Minibinder design against a DUF3303 domain-containing protein

The target was a DUF3303 domain-containing protein from the Asgard group.

Target sequence: MIFMLTAWYPYPKTKEVVEKTVSASQLPDYIKKWQAFGTPDGNNGMKVYNLIMVEKDKTDEALIFISKLQSEFTVIDGYVWKIEPCMGVQDALKVLEID

Starting binder sequence: NVLALDLDSDGDLEIRFYYDADNEPEGLDEFIDAARDIIEIFDKYYEKKGKPIKYQFIAFSKNGILEEVETDDYEEFIELVR

This is the structural model for those sequences.
Amino acid sequence: MIFMLTAWYPYPKTKEVVEKTVSASQLPDYIKKWQAFGTPDGNNGMKVYNLIMVEKDKTDEALIFISKLQSEFTVIDGYVWKIEPCMGVQDALKVLEID
Amino acid sequence: NVLALDLDSDGDLEIRFYYDADNEPEGLDEFIDAARDIIEIFDKYYEKKGKPIKYQFIAFSKNGILEEVETDDYEEFIELVR
Repeated sequence: MIFMLTAWYPYPKTKEVVEKTVSASQLPDYIKKWQAFGTPDGNNGMKVYNLIMVEKDKTDEALIFISKLQSEFTVIDGYVWKIEPCMGVQDALKVLEID
Repeated sequence: NVLALDLDSDGDLEIRFYYDADNEPEGLDEFIDAARDIIEIFDKYYEKKGKPIKYQFIAFSKNGILEEVETDDYEEFIELVR
């Protein structure tokens, strides 16, 4: 299971966001990988794409964990987020092998 | 311009910075300042943990890769992110 977590925050809030990030506990064992991609998004500030790879039997647990973590970040003025389930890990691997 | 962080379940961290030599988006200076703050805070946190961070800087253009540097030295890496 892959989740796409997208977040935005104002540039001046960067230190608050990242201090909160490093204060978070280690990832649960069922979260196998977390890749974050930050890029400038004009007036919206920092935009962060997060690809989160989860063990197949742990989808509900991971969704709850990610959502609880993100709700703690919303105390930071201007922090917004959304999460999208991406159902296609096996299909993505097939595409890469076909090429 | 992208700052990429790759964290696995063991807590091993790789940080990459992609510099697009052909693009100057709105907010680039603010983004660079933010990226440097992020890198510094992670460096301090990982120093306390006694774990190195693997850094990679990639400058690219429409014509291909202009520069690629891999290092575990924060001071070397942060000077490239300007």

All structures here were modelled, and every stated effect on binding came from a calculated assessment of the interface rather than from an experiment.

The first trial changed the binder's F to N at position 31, and the variant scored far below the starting design. From the binder's first helix, F31 had rested against target G38, T39, P40 and M46. With asparagine, no reliable complex was predicted. A small polar side chain was probably a poor cover for this largely nonpolar patch. The starting design remained the template for the next mutation.

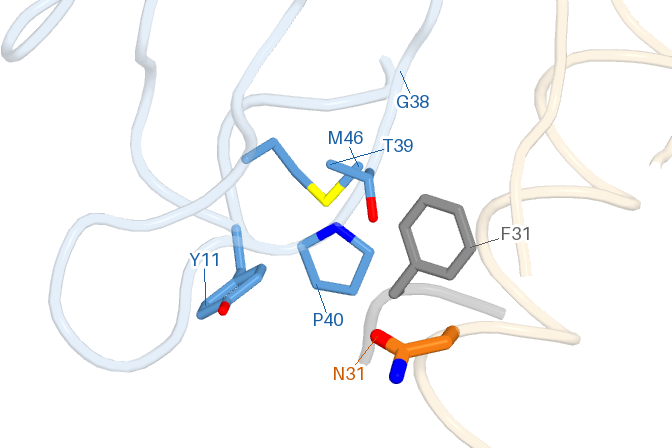
F to N at position 31 with target Y11, G38, T39, P40 and M46, showing the old side chain in gray, the new one in orange and the target's residues in blue. Only one of the repeated predictions is pictured each time, with dashes for its possible hydrogen bonds; some don't hold up in repeat predictions, and the text doesn't count them.

Trial 2, L to K at position 3, fell far below the template. L3 lay in the binder's first strand and formed a backbone hydrogen bond with target G38, and the lysine variant could not be placed with confidence. Lysine can make the same backbone bond, so the likelier trouble was a charged side chain in a space suited to leucine.

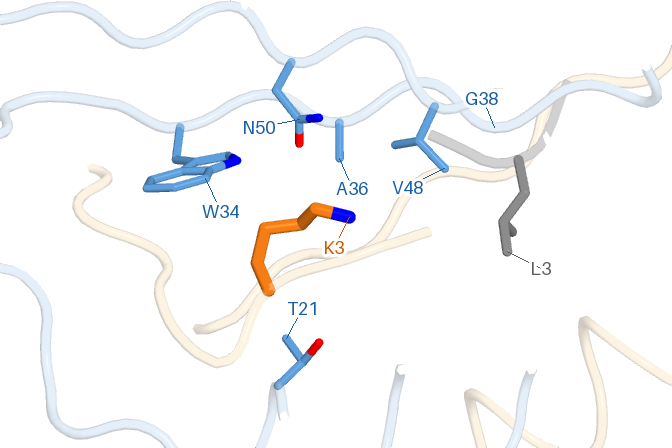
L to K at position 3, laid onto the earlier design's pose, with target T21, W34, A36, G38, V48 and N50.

N to M at position 1, in trial 3, scored above the template. This loop residue kept its backbone hydrogen bond to target T39, while binder L7 lost contact with target L27 and binder E26 with target G42. The contacts did not explain the gain. M1 was carried forward in the new template.

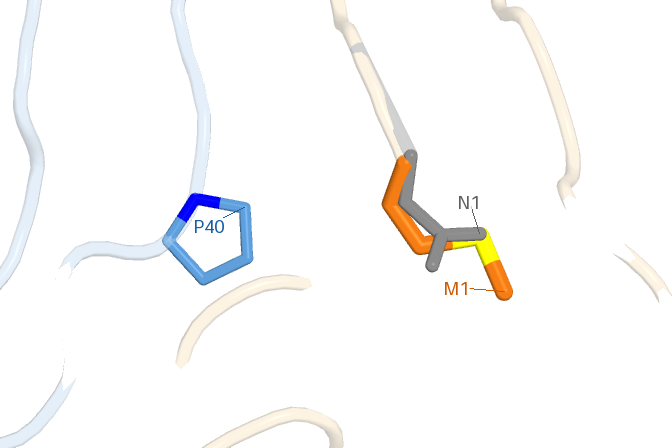
N to M at position 1, with target P40.

Trial 4 put D to L at position 6, and the result came out above the template. In the first strand, D6 had formed a salt bridge with target K33; leucine gave that up and lay against target Q35 and F37. Salt bridges open to water often contribute little, and covering the aromatic F37 may have been worth more. The template now carried both M1 and L6.

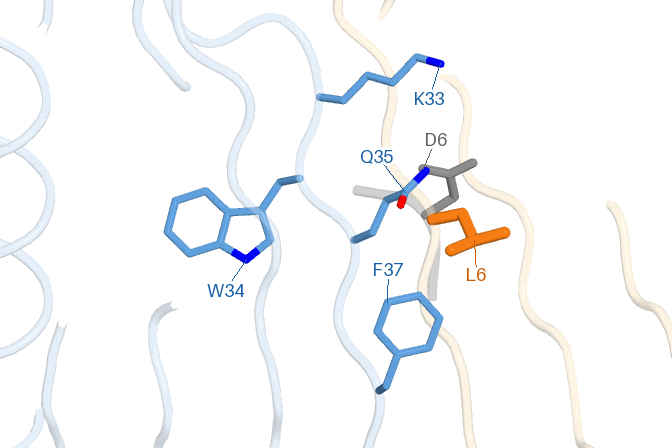
D to L at position 6, with target K33, W34, Q35 and F37.

With L to Y at position 3, trial 5 scored far below the template. The model gave no dependable pose, where L3 had paired with the backbone of target G38. Since lysine had also fared badly, this site seemed to suit a compact nonpolar side chain, with little tolerance for extra length or polarity.

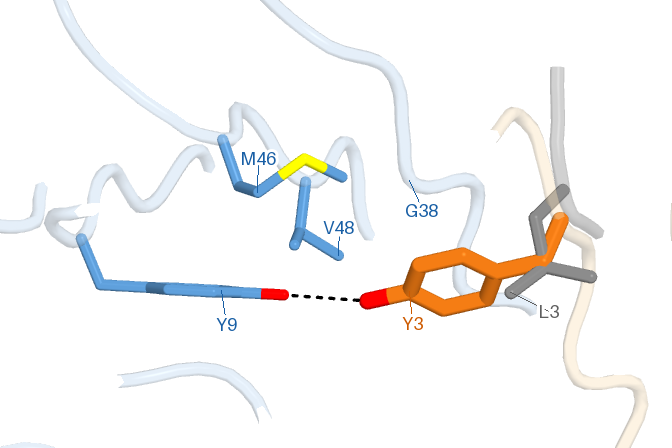
L to Y at position 3, with target Y9, G38, M46 and V48.

Trial 6, F to I at position 42, came out level with the template. In the binder's first helix, F42 had touched target V18 and V22. Isoleucine reached only V18, and binder I41 also lost V22, which suggested that these particular V22 contacts were dispensable. F42 was kept.

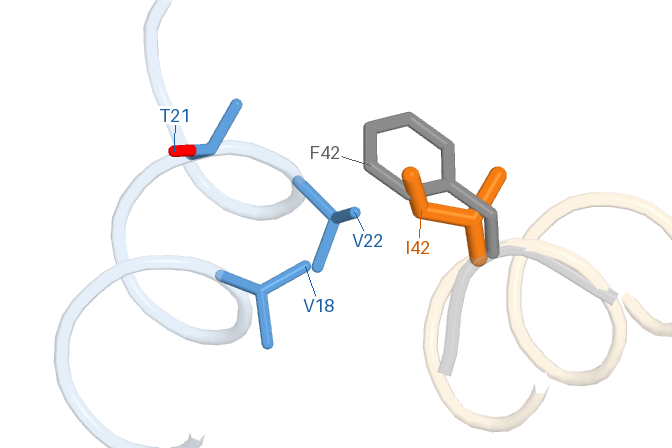
F to I at position 42, with target V18, T21 and V22.

In trial 7, F to M at position 31 scored below the template. There, F31 touched target Y11 as well as G38, T39, P40 and M46, and methionine held all of these except G38. Being nonpolar, it plausibly preserved packing that asparagine could not, but a flat ring appeared to fit better over glycine, which leaves its backbone exposed.

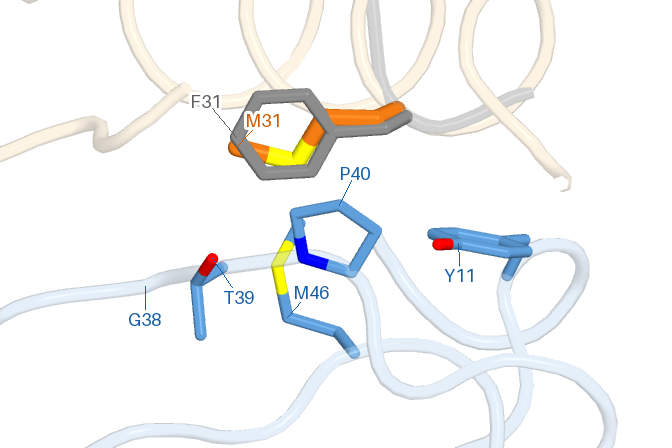
F to M at position 31, with target Y11, G38, T39, P40 and M46.

D to E at position 8 left trial 8 about even with the template. D8, in the first strand, had only grazed target K32, whereas the longer glutamate leaned on target K33. The mutation kept the negative charge near these lysines, and the extra reach brought no evident benefit, so D8 stayed.

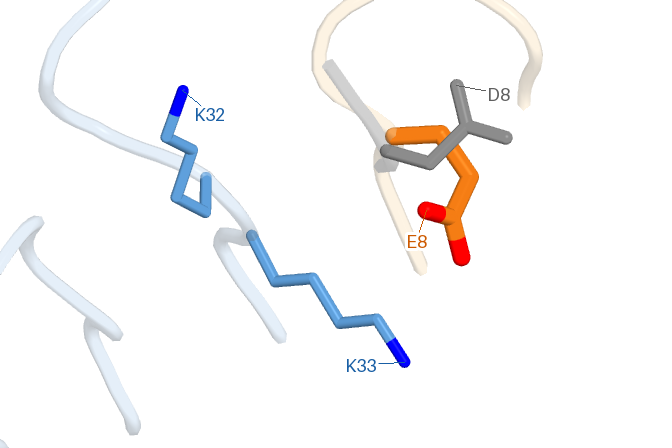
D to E at position 8, with target K32 and K33.

Trial 9 made the mutation F to L at position 42 and scored on a par with the template. Like isoleucine, leucine kept target V18 and let go of V22, as did neighbouring binder I41. An aromatic ring did not seem necessary here, and the mutation was not adopted.

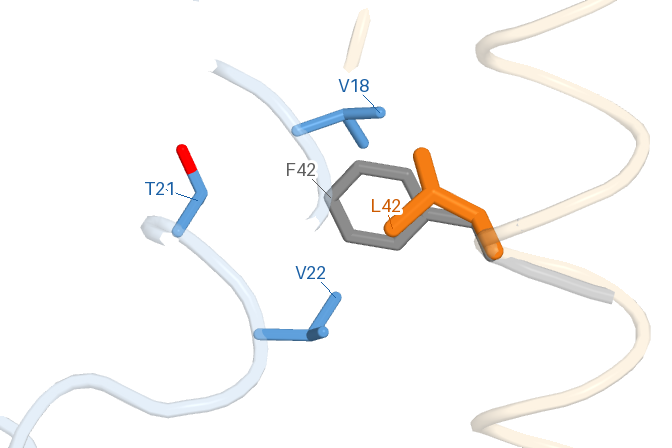
F to L at position 42, with target V18, T21 and V22.

For trial 10, L to F at position 7 gave much the same score as the template. This strand residue kept its backbone hydrogen bond with target W34, and the new ring also settled against that tryptophan. The added aromatic contact brought no predicted advantage, and L7 remained.

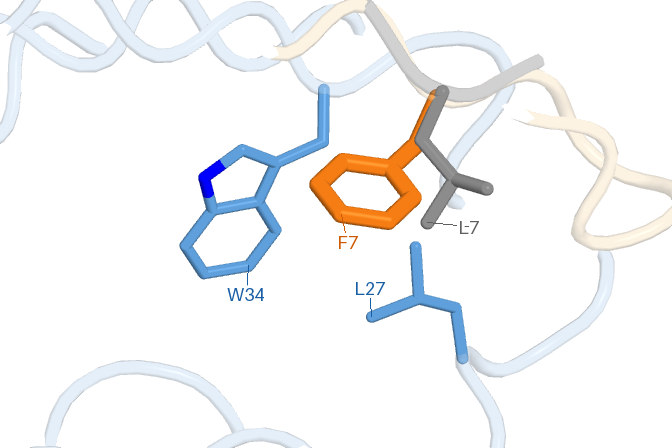
L to F at position 7, with target L27 and W34.

Trial 11, D to Y at position 8, landed far below the template. No trustworthy arrangement of the two chains emerged, although D8 had hardly met target K32. So slight a contact did not account for the drop. As glutamate had been tolerated, the lost charge or the ring's bulk may have mattered.

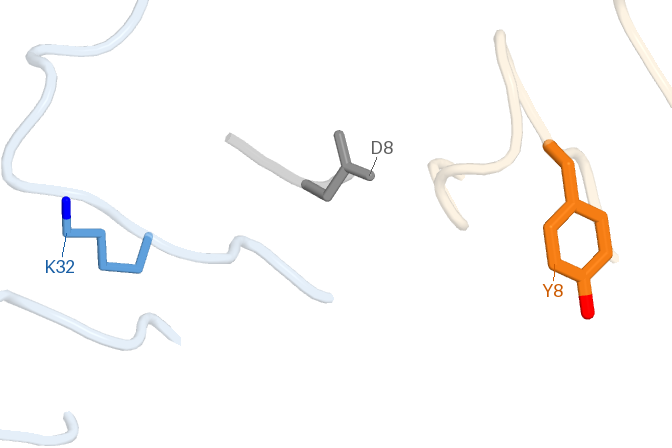
D to Y at position 8, laid onto the earlier design's pose, with target K32.

When trial 12 introduced I to Y at position 41, the score dropped far below the template's. I41, in the first helix, had nestled among K15, V18, E19 and V22 of a target helix. The variant's placement was uncertain, perhaps because tyrosine was too large to fit between the closely packed helices.

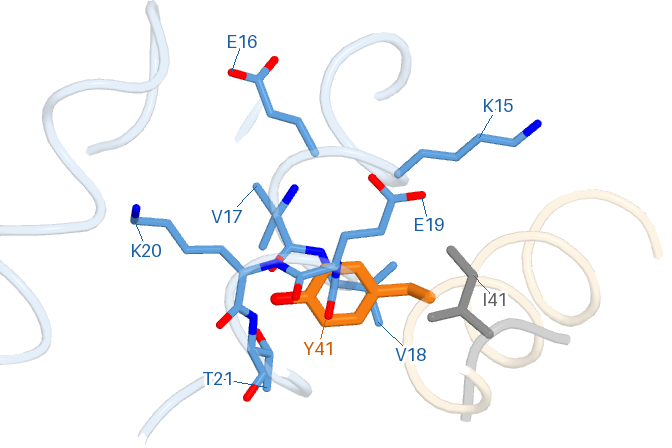
I to Y at position 41, laid onto the earlier design's pose, with target K15, E16, V17, V18, E19, K20 and T21.

Trial 13 tested F to Y at position 42, which roughly matched the template. Tyrosine retained the contacts with target V18 and V22. Unlike its neighbour at 41, this position seemed to have room for varied side chains, including one bearing a hydroxyl. The template was unchanged.

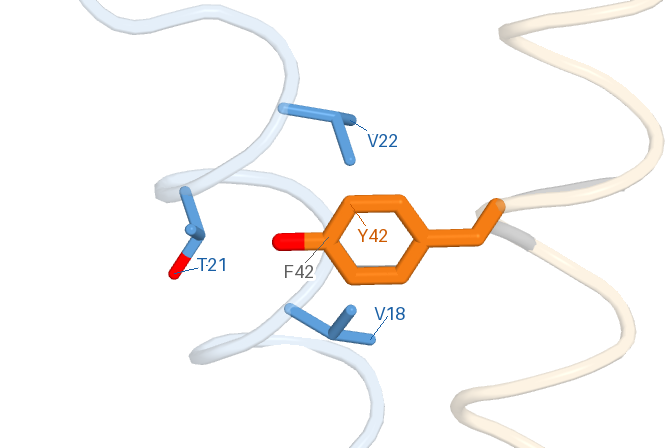
F to Y at position 42, with target V18, T21 and V22.

L to F at position 5, in trial 14, scored far below the template. The strand's backbone hydrogen bond with target A36 survived. Elsewhere, binder L7 regained target L27, binder Y45 formed a hydrogen bond to target S25, and binder F31 lost target Y11. These shifts did not clearly explain so large a fall, though they hinted that the bulkier ring had disturbed how the binder sat.

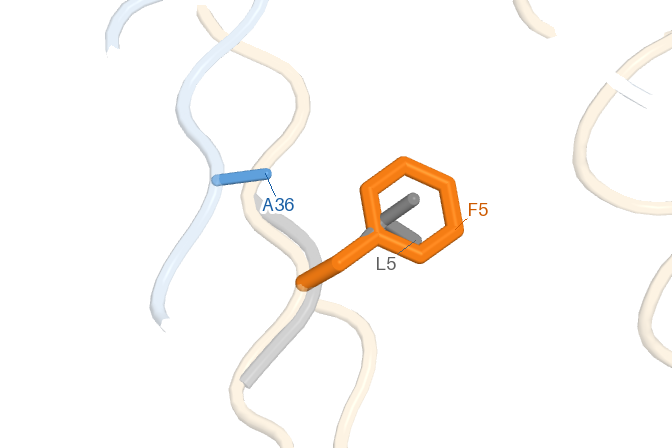
L to F at position 5, with target A36.

Trial 15, E to M at position 30, scored neither above nor below the template to any real degree. Methionine kept this helix position's contact with target Y11 and added target N43. Binder E26 also touched and hydrogen bonded to N43, and binder V2 met target T39, but binder M1 lost its backbone bond to T39. Gains and losses may have cancelled, and E30 was retained.

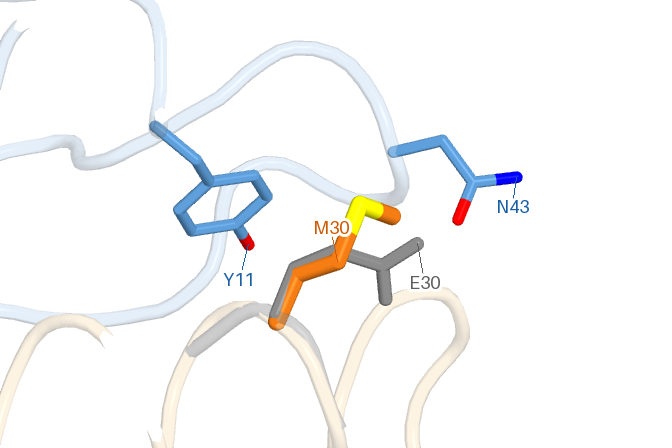
E to M at position 30, with target Y11 and N43.

In trial 16, Y to F at position 45 finished even with the template. Y45, in the first helix, had both pressed against target V22 and hydrogen bonded to its backbone. Phenylalanine kept only the packing, implying that the hydroxyl added little. Y45 stayed in place.

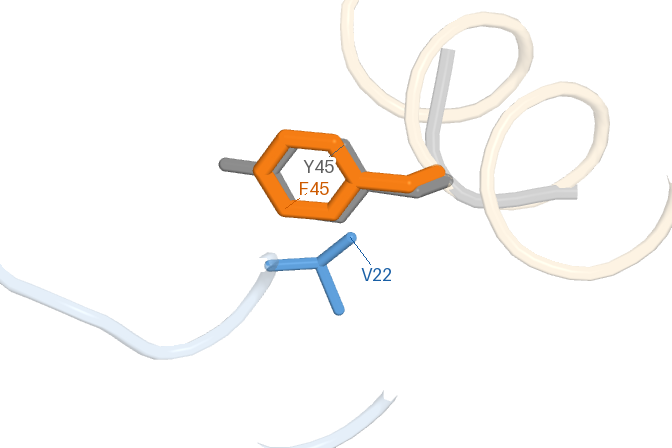
Y to F at position 45, with target V22.

L to V at position 6 put trial 17 below the template. The shorter valine touched target K33 and Q35 but no longer reached F37. New contacts of binder L7 with target L27 and binder E26 with target G42 did not compensate. Valine generally suits strands, so the result supported the idea that leucine's advantage, over aspartate too, lay in reaching F37.

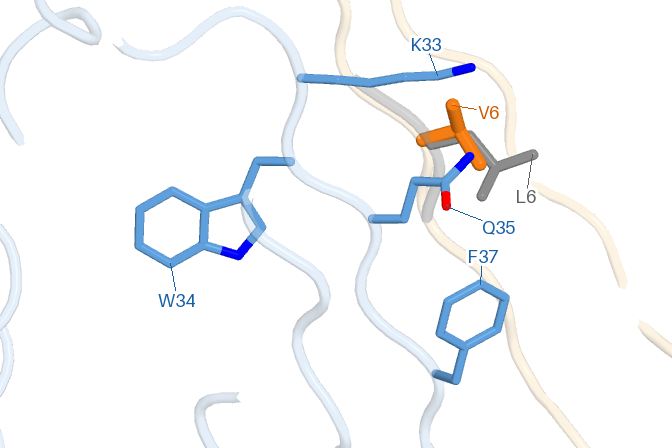
L to V at position 6, with target K33, W34, Q35 and F37.

Trial 18, L to Y at position 7, scored about level with the template. Like phenylalanine, tyrosine kept the backbone bond to target W34 and added packing against it. Binder E26 gained target G42, while binder F31 lost target Y11. Again a ring was accommodated without apparent benefit, and it was not carried forward.

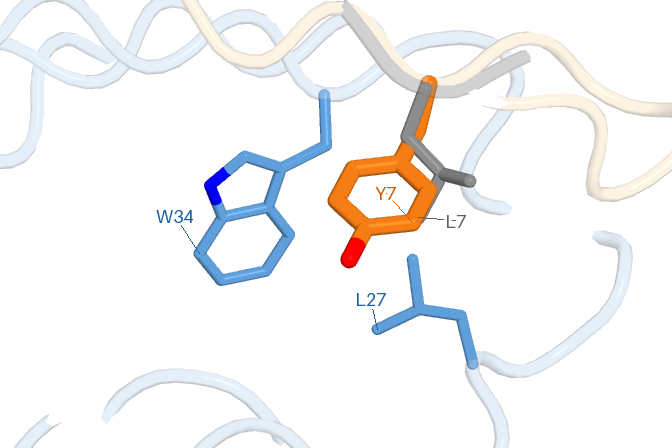
L to Y at position 7, with target L27 and W34.

The best design overall was the template from trial 4, carrying N to M at position 1 and D to L at position 6. It scored above the starting design, and its interface was predicted with confidence.

Final binder sequence: MVLALLLDSDGDLEIRFYYDADNEPEGLDEFIDAARDIIEIFDKYYEKKGKPIKYQFIAFSKNGILEEVETDDYEEFIELVR

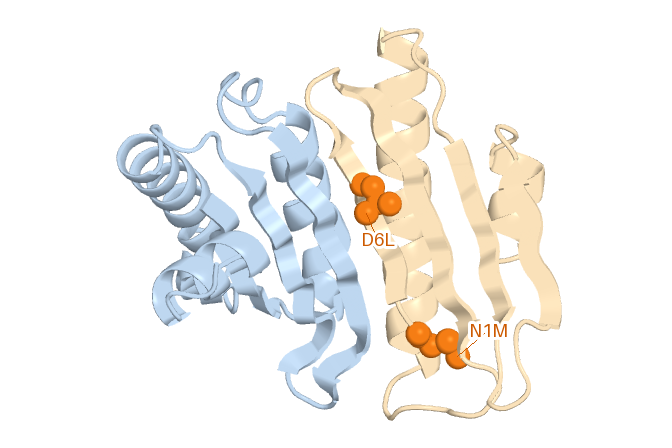
The whole final complex, with the target in pale blue, the binder in pale orange and the side chains that differ from the start as orange spheres.

The predictions favored a binder that paired a strand with the target's sheet and laid a helix alongside. Binder L3, L5, L7 and S9 made backbone bonds to target G38, A36, W34 and K32. Leucine was preferred at positions 3 and 5, and also at 6, where it joined binder V2 and A4 around target F37. Methionine beat asparagine at position 1 for no clear reason, and either acidic residue served at 8. In the helix, the models favored phenylalanine at 31 over target G38, T39, P40 and M46, and the compact isoleucine at 41 against target V18 and its neighbours. Positions 7, 30, 42 and 45 accepted the alternatives tried without improving. The changes to avoid, by these predictions, were lysine or tyrosine at 3, phenylalanine at 5, tyrosine at 8 or 41, and asparagine at 31, with smaller penalties for valine at 6 and methionine at 31.